# Fitting a nanobody to a PadR-family regulator

How does a binder grip a surface where charged side chains, exposed backbone and a few hydrophobic groups lie side by side? Polar groups give up water when they are covered and need partners in return, while hydrophobic ones need a close fit. That is the problem posed by this site on a PadR N-terminal domain-containing transcription regulator from Bacteroidetes bacterium CG12_big_fil_rev_8_21_14_0_65_60_17. The binder is a 117-residue nanobody. All structures and changes in binding described here are computed, and none has been measured.

Target sequence: MSTKSLTGASITAVILSILQNGDSYGYDIISQVRERSGSQIEWKAGSLYPVMHRMQTNGWIEDYWLEPEGERRRRYYRITEKGRTALAQERQKWMMFHNILVGLWGDTGPVPEAS

Starting nanobody: QVQLQESGGGLVQPGGSLRLSCAASGSIVRIQQVGWYRQAPGKQREPVAISFRNGKRAYAEPVKGRFTISRDNAQNKVYLQMNSLKPEDTAVYYCWLLDGETGRDSWGQGTQVTVSS

Here is the predicted structure of the unmutated complex.
């Protein structure tokens, strides 16, 4: 599944959920999405970083630099309290949308006379 | 709820050493990340050292090679060994812990470290 099959709000919710579970950096975020999707979703850095920048502008995440042992320094991101609030709102909206669709899909069963 | 208590701060001369300790108590289920932040007067709080769940450790550039984060899982303690201290290291140092089950972080009250010639 490419990034074109996801809305910007869905991508934001995924990134915030990853960061809620621990500070991370861009390549690690891409790797986590790949792993959790069974390699069906492969985000590209060119698509990820504009979203990350927008999230920083909104105050949902912030960055800092650390040097992991034996590795080059990396830009780590963390979720802010404003980001946690935004995530909670997005989860609520997603669950509402999901419930509506599941209900409608259940209502699209066989025509009652045919059943 | 996790409660964090720092200790080991104090006054030390440049070139000296201190070992900060952080005792974690309360409803500790799973530590995702744990570390140390510091805040100098008039500046924003900044990360110093973080220990990640996978065992990797990462340090801010100014303290690399001088500071070492370590853990004692049996006593639920986290340490920051600070060597070759400089006046620039003067700050309030805060213990920080991210609980992997709740996704919430916790902060200690802070311990003052002063490096004065």
């Amino acid at each position: 599944m490419s990034t074109k099959s996801l809305t910007g709000a869905s991508i934001t919710a995924v990134i915030l959920s990853i960061l809620q579970n621990g500070d991370s950096y861009g390549y690690d975020i891409i790797s986590q999405v790949r792993e959790r999707s069974g390699s069906q979703i492969e985000w590209k850095a060119g698509s990820l970083y504009p979203v990350m920048h927008r999230m920083q502008t909104n105050g949902w995440i912030e960055d800092y630099w650390l040097e992991p042992e034996g590795e080059r320094r990396r830009r780590y991101y963390r979720i802010t309290e404003k980001g946690r609030t935004a995530l909670a709102q997005e989860r609520q909206k997603w669950m509402m949308f999901h419930n509506i669709l599941v209900g409608l899909w259940g209502d699209t069963g066989p025509v009652p006379e045919a059943s | 709820q996790v409660q964090l208590q720092e200790s080991g701060g104090g006054l030390v001369q440049p070139g000296g050493s201190l070992r900060l300790s952080c005792a974690a108590s309360g409803s500790i289920v799973r530590i995702q990340q744990v570390g140390w932040y510091r805040q100098a007067p008039g500046k924003q709080r900044e990360p110093v050292a973080i220990s990640f769940r996978n065992g990797k450790r990462a340090y801010a550039e100014p303290v690399k090679g001088r500071f070492t984060i370590s853990r004692d899982n049996a006593q639920n303690k986290v340490y920051l060994q600070m060597n070759s201290l400089k006046p620039e290291d003067t700050a309030v140092y805060y213990c920080w812990l991210l609980d992997g089950e709740t996704g919430r972080d916790s902060w200690g009250q802070g311990t003052q470290v002063t490096v004065s010639s």

Numbering is sequential along each chain rather than by an antibody scheme. Each candidate carries substitutions in the nanobody and is compared with the incumbent, the best design so far, which at first is the starting sequence.

## CDR2 and the target's strands and acidic loop

The binder's Lys56 forms a salt bridge with the target's Glu71. Might the K56Y variant be expected to bind more poorly? Yes, poorer binding is expected, and the incumbent stays. The model cannot place this candidate confidently, so its contacts are unknown. Tyrosine has no positive charge to offer the glutamate, which is the likely cost.

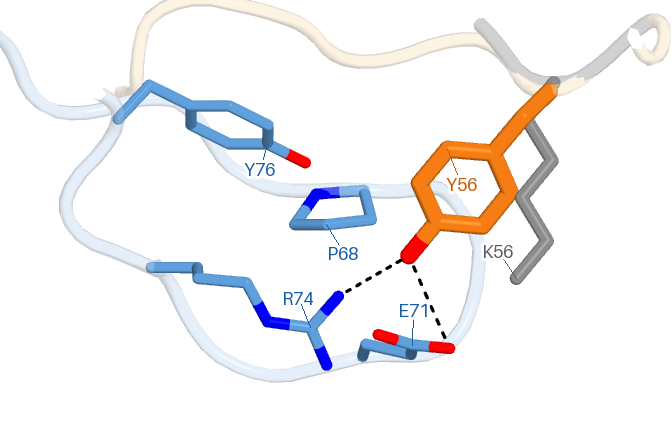
K56Y near the target's Pro68, Glu71, Arg74 and Tyr76, with the old side chain gray, the new one orange and target residues blue. Here and below, any dashes link polar atoms that lie close in one sampled model; the text follows the consensus of the predictions, so the two can differ.

Tyr59 of the binder makes a backbone-to-backbone hydrogen bond with the target's Glu67 and rests against Glu69. Does Y59M damage predicted binding? It does; modelled binding suffers, and no dependable complex emerges. Methionine has the same backbone groups, so the loss probably comes from trading a broad, rigid ring for a flexible chain.

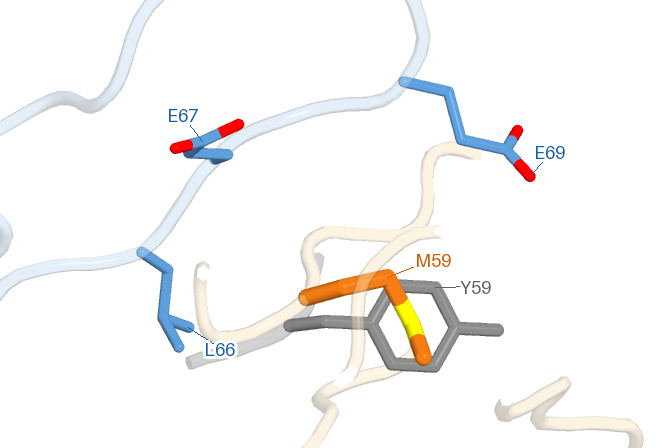
Y59M with the target's Leu66, Glu67 and Glu69.

F52M+Y59L replaces that same tyrosine along with the binder's Phe52, which lies against the target's Tyr76. Would this variant be predicted to bind less well than the incumbent? Yes, far weaker binding is predicted, with no reliable placement. Both new residues are hydrophobic, which suggests that hydrophobicity cannot stand in for ring shape, though the damage cannot be divided between them.

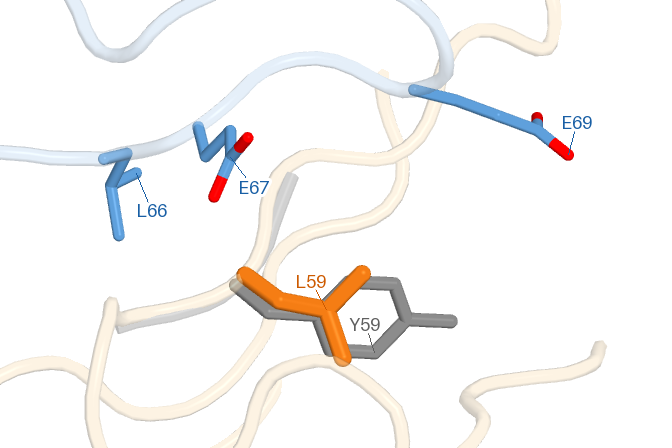
Y59L with the target's Leu66, Glu67 and Glu69.

F52V changes only the binder ring that meets the target's Tyr76. Might poorer binding be expected? Yes, the prediction is poorer, and the arrangement of the complex is uncertain. Valine is short and branched, and probably cannot reach across the space that phenylalanine fills.

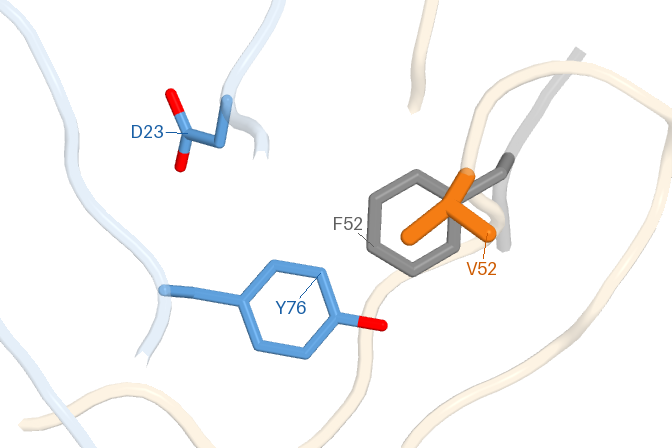
F52V with the target's Asp23 and Tyr76.

K56Y+Y59D alters the binder's partner for the target's Glu71 and the ring lying on Glu69. Does the pair damage predicted binding? It does, severely, and the model settles on no trustworthy complex. The drop exceeds that of K56Y alone, plausibly because Asp59 both removes the ring and brings negative charge to a stretch rich in glutamates.

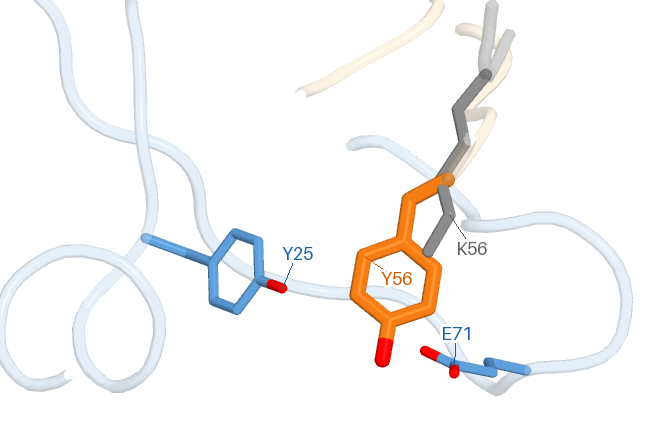
K56Y with the target's Tyr25 and Glu71.

With F52S, the binder's contact with the target's Tyr76 is again at stake. Would this candidate be expected to bind less well than the incumbent? Yes, weaker binding is expected, again without a secure placement. Small polar serine and hydrophobic valine both fall short, pointing to the size and flat face of phenylalanine as what matters.

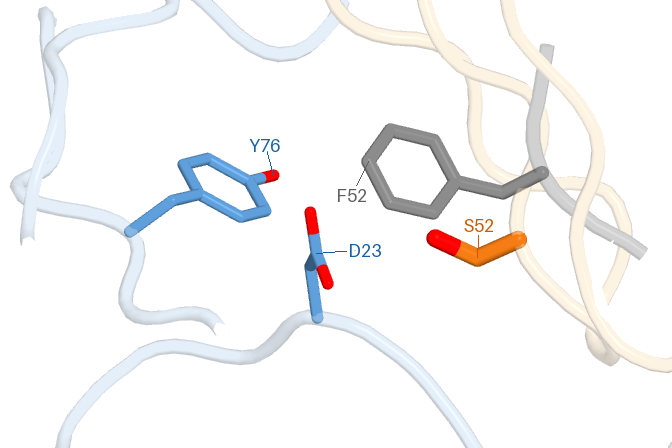
F52S with the target's Asp23 and Tyr76.

The binder's Arg57 engages the target's Glu69 through a backbone-to-backbone hydrogen bond, side-chain packing and a salt bridge. Might R57T be expected to bind more poorly? Yes, poorer binding is expected, and the new contacts cannot be read with confidence. Threonine gives up both reach and charge, and this candidate cannot tell us which matters more.

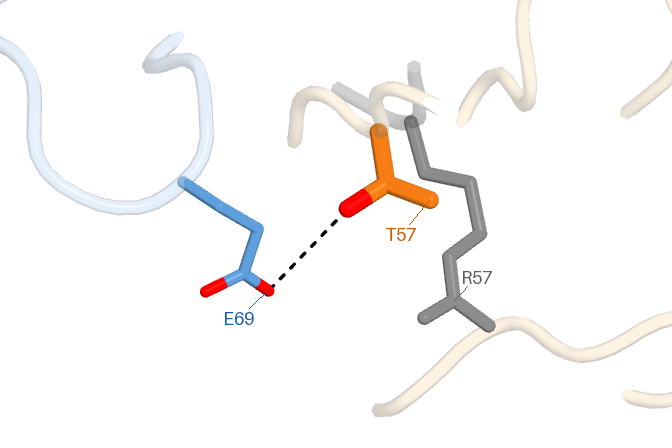
R57T with the target's Glu69.

## CDR3 and CDR1 around the target's Arg78 and Asp23

Asp105, in the binder's CDR3, forms a salt bridge with the target's Arg78 while sitting near the like-charged Glu81. Does D105E damage predicted binding? It doesn't; computed binding improves, and this candidate becomes the incumbent. Glu105 has the same salt bridge and the same acidic neighbor, so the contacts do not explain the gain. The extra methylene may let the charges meet with less strain.

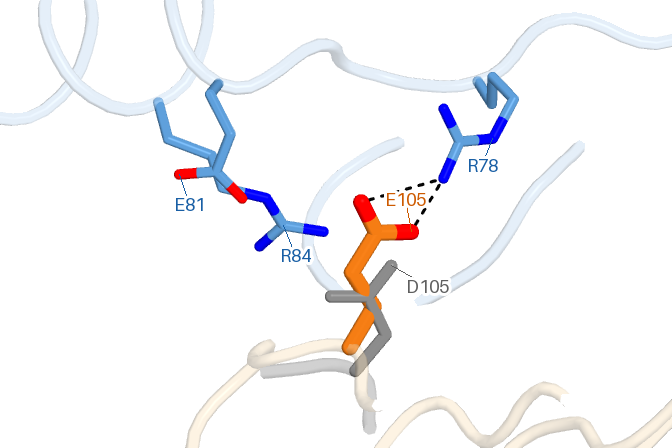
D105E with the target's Arg78, Glu81 and Arg84.

In the binder's CDR1, Gln33 nestles against the target's Gly22 and Asp23 and hydrogen-bonds to the Asp23 backbone. Would Q33Y be predicted to bind less well than the new incumbent? Yes, much weaker binding is predicted, and no credible complex is found. A bulky, rigid ring probably cannot reproduce the close approach of a slender amide to this loop.

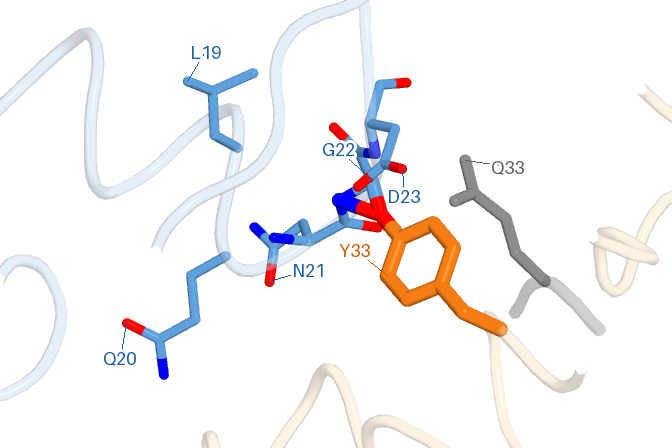
Q33Y with the target's Leu19, Gln20, Asn21, Gly22 and Asp23.

## CDR2 and the target's Tyr64 to Glu69 stretch

Y59N returns to the binder tyrosine that pairs with the target's Glu67 backbone and leans on Glu69. Might poorer binding be expected? Yes, the prediction is poorer. Asn59 keeps the backbone hydrogen bond but no longer packs against Glu69. Contacts of the binder's Lys56 with the target's Pro68, and of its Glu61 with the target's Glu67, also disappear. As with methionine, the missing ring seems to be the trouble, and it may steady its neighbors too.

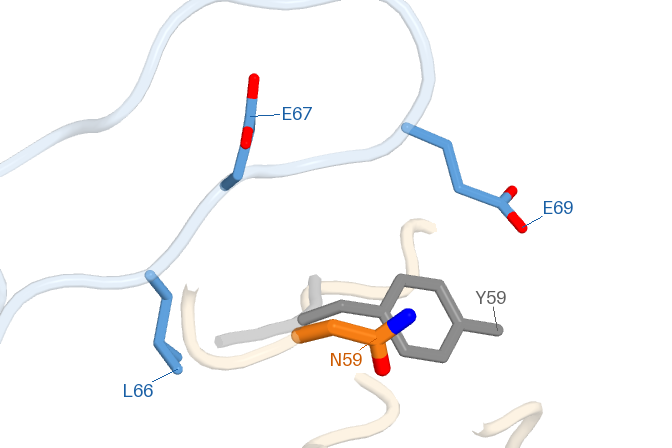
Y59N with the target's Leu66, Glu67 and Glu69.

The binder's Ala58 tucks against the target's Leu66 and Pro68. Does A58V damage modelled binding? It does; predicted binding suffers. Valine touches the same two residues, and the binder's Tyr37 picks up a hydrogen bond to the target's Arg78. However, the binder's Ile50 loses the target's Tyr64 and Leu66, and its Leu98 loses Gly22. The added bulk probably acts as a wedge, shifting the nanobody off other contacts.

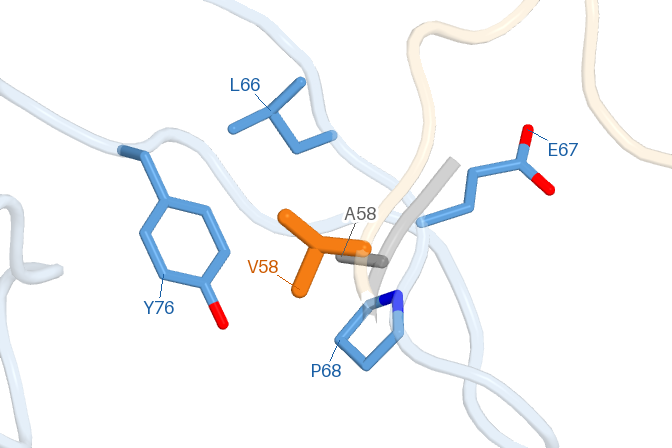
A58V with the target's Leu66, Glu67, Pro68 and Tyr76.

I50Y replaces that binder isoleucine, which in the incumbent sits on the target's Tyr64 and Leu66. Would weaker binding be expected? Yes, far weaker binding is expected, and the model finds no convincing fit. The patch likely has too little room for a long ring tipped with a hydroxyl.

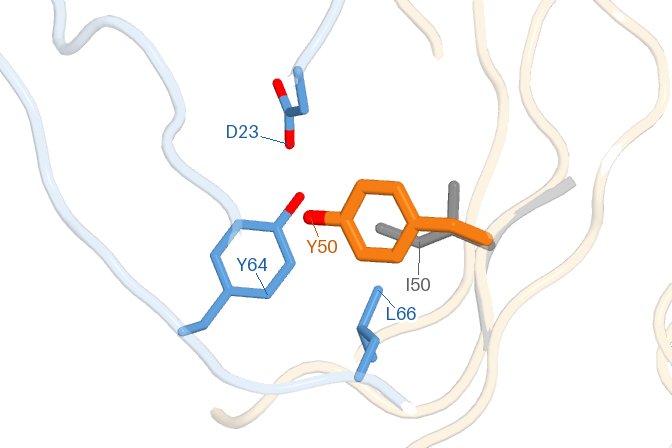
I50Y with the target's Asp23, Tyr64 and Leu66.

## CDR3 and CDR2 across the site

In the binder's CDR3, Leu98 touches the target's Gly22, while Gly100 has no lasting contact. Might L98H+G100S be expected to bind more poorly? No; it is predicted to bind better, and it becomes the incumbent, with D105E retained. His98 hydrogen-bonds to the backbone of the target's Gln20 and Gly22 and lies against Gln20, Asn21 and Gly22. Ser100 adds a contact with Asn21. Polar side chains appear to suit the exposed backbone where this helix ends, although neither substitution can be credited alone.

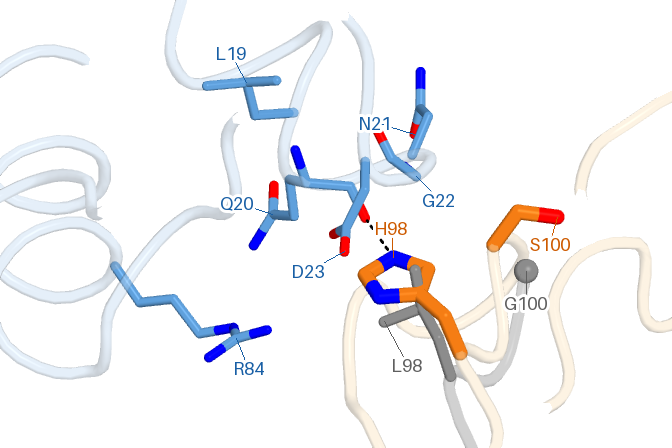
L98H+G100S with the target's Leu19 through Asp23 and Arg84.

The binder's Phe52 now contacts the target's Leu66 as well as Tyr76, and its Arg57 still holds Glu69. Does F52L+R57Q damage predicted binding? It does, and badly, leaving the complex ill-defined. The pair removes an aromatic ring and a salt bridge together. Earlier losses at both positions make either substitution a plausible cause.

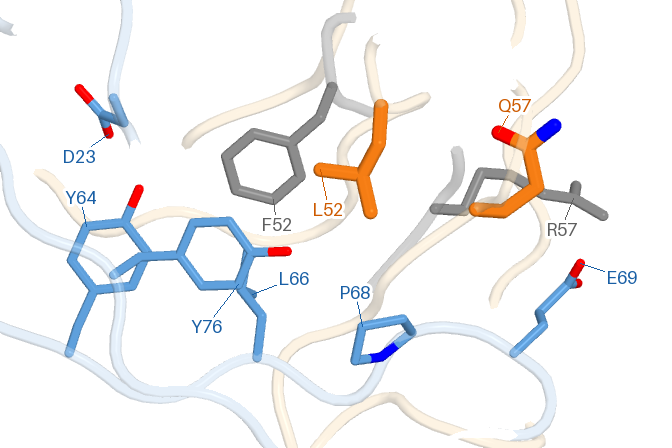
F52L+R57Q with the target's Asp23, Tyr64, Leu66, Pro68, Glu69 and Tyr76.

E105L replaces the binder glutamate that forms a salt bridge with the target's Arg78. Would this candidate be predicted to bind less well than the incumbent? Yes, much weaker binding is predicted, with no reliable structure to inspect. Leucine cannot pair with arginine and puts a hydrophobic group in charged surroundings; either could account for the loss.

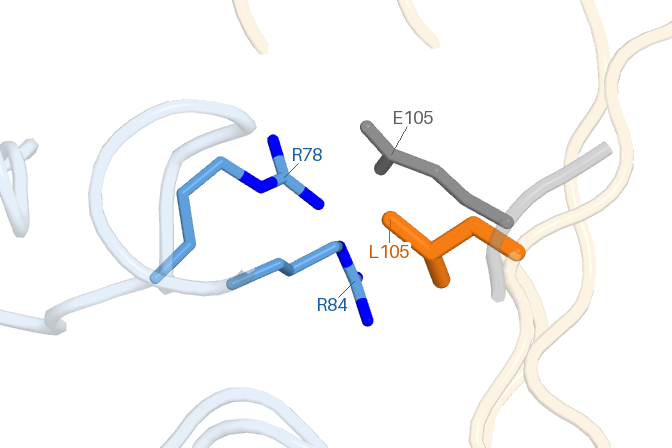
E105L with the target's Arg78 and Arg84.

R57Y+R104K changes the binder arginine that grips the target's Glu69 and another that only grazes the target's Arg84. Might poorer binding be expected? No; binding is expected to be similar, and the incumbent stays. Tyr57 gives up the salt bridge but keeps the backbone hydrogen bond and the packing on Glu69, while Lys104 makes no consistent contact. Set beside R57T, this suggests that covering Glu69 matters more than pairing with its charge, though R104K could be masking a cost.

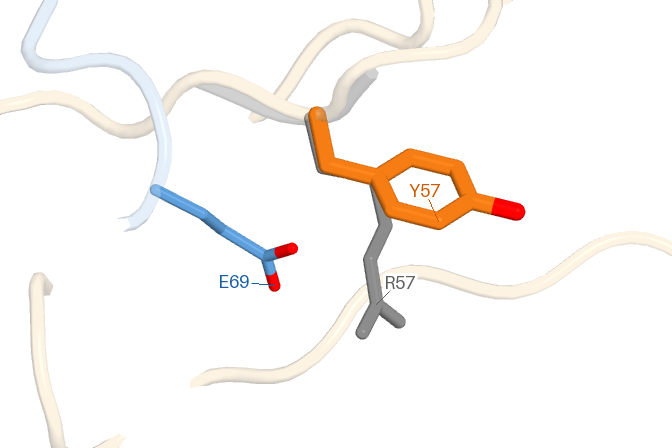
R57Y with the target's Glu69.

The binder's Trp96, in CDR3, only brushes the target's Asp23. Does W96D damage predicted binding? It doesn't; computed binding improves greatly, and this candidate becomes the incumbent. Asp96 itself has no persistent contact with the target. Elsewhere, the binder's Gln33 gains a hydrogen bond to the Asp23 side chain, its Phe52 reaches Asp23, and its Glu101 backbone bonds to the target's Gln20. Three contacts go: binder Gln33 against target Gly22, the binder His98 bond to Gly22, and the salt bridge from binder Glu105 to target Arg78. Removing the bulky indole may let the surfaces settle differently, but the contacts do not show why an acid suits this position.

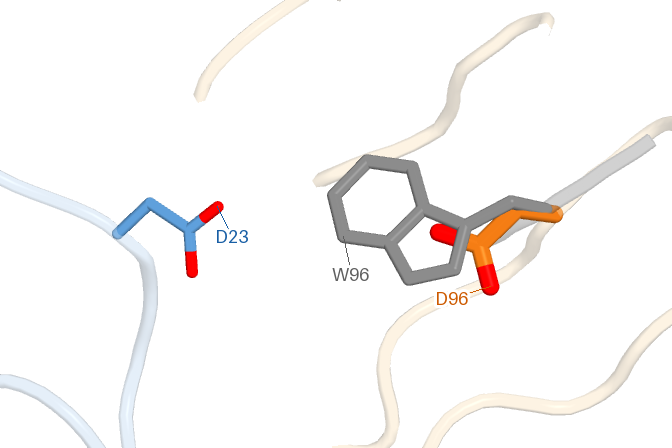
W96D with the target's Asp23.

## What this target asks of a binder

The best design combines W96D+L98H+G100S+D105E, all in CDR3. It is predicted to bind far better than the starting nanobody, with a confidently modelled interface.

Final nanobody: QVQLQESGGGLVQPGGSLRLSCAASGSIVRIQQVGWYRQAPGKQREPVAISFRNGKRAYAEPVKGRFTISRDNAQNKVYLQMNSLKPEDTAVYYCDLHDSETGRESWGQGTQVTVSS

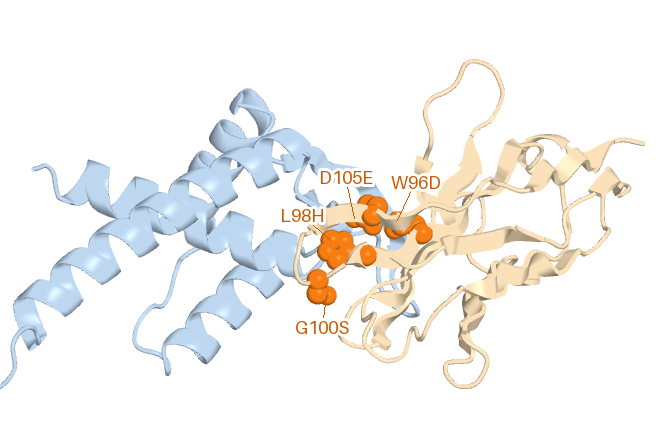
The final complex, with the target pale blue, the binder pale orange and the side chains that differ from the start shown as orange spheres.

Along the target's strands and acidic loop, the predictions favor a closely fitted CDR2: aliphatic Ile50 on Tyr64 and Leu66, aromatic Phe52 on Tyr76, and small Ala58 against Leu66 and Pro68. The binder's Tyr59 and a large side chain at 57, arginine or possibly tyrosine, cover the target's Glu69 while their backbones pair with Glu67 and Glu69. The binder's Lys56 supplies a positive charge for the target's Glu71.

Around the target's Gln20 to Asp23, the predictions favor polar partners, namely the binder's Gln33 and the pair His98 and Ser100. They prefer aspartate to tryptophan at binder position 96, and glutamate to aspartate or leucine at 105, although the salt bridge from 105 is absent in the final complex.

They argue against added bulk at binder positions 33, 50 and 58, removing the rings at 52 and 59, a short side chain at 57, and giving up the charge at 56 or 105.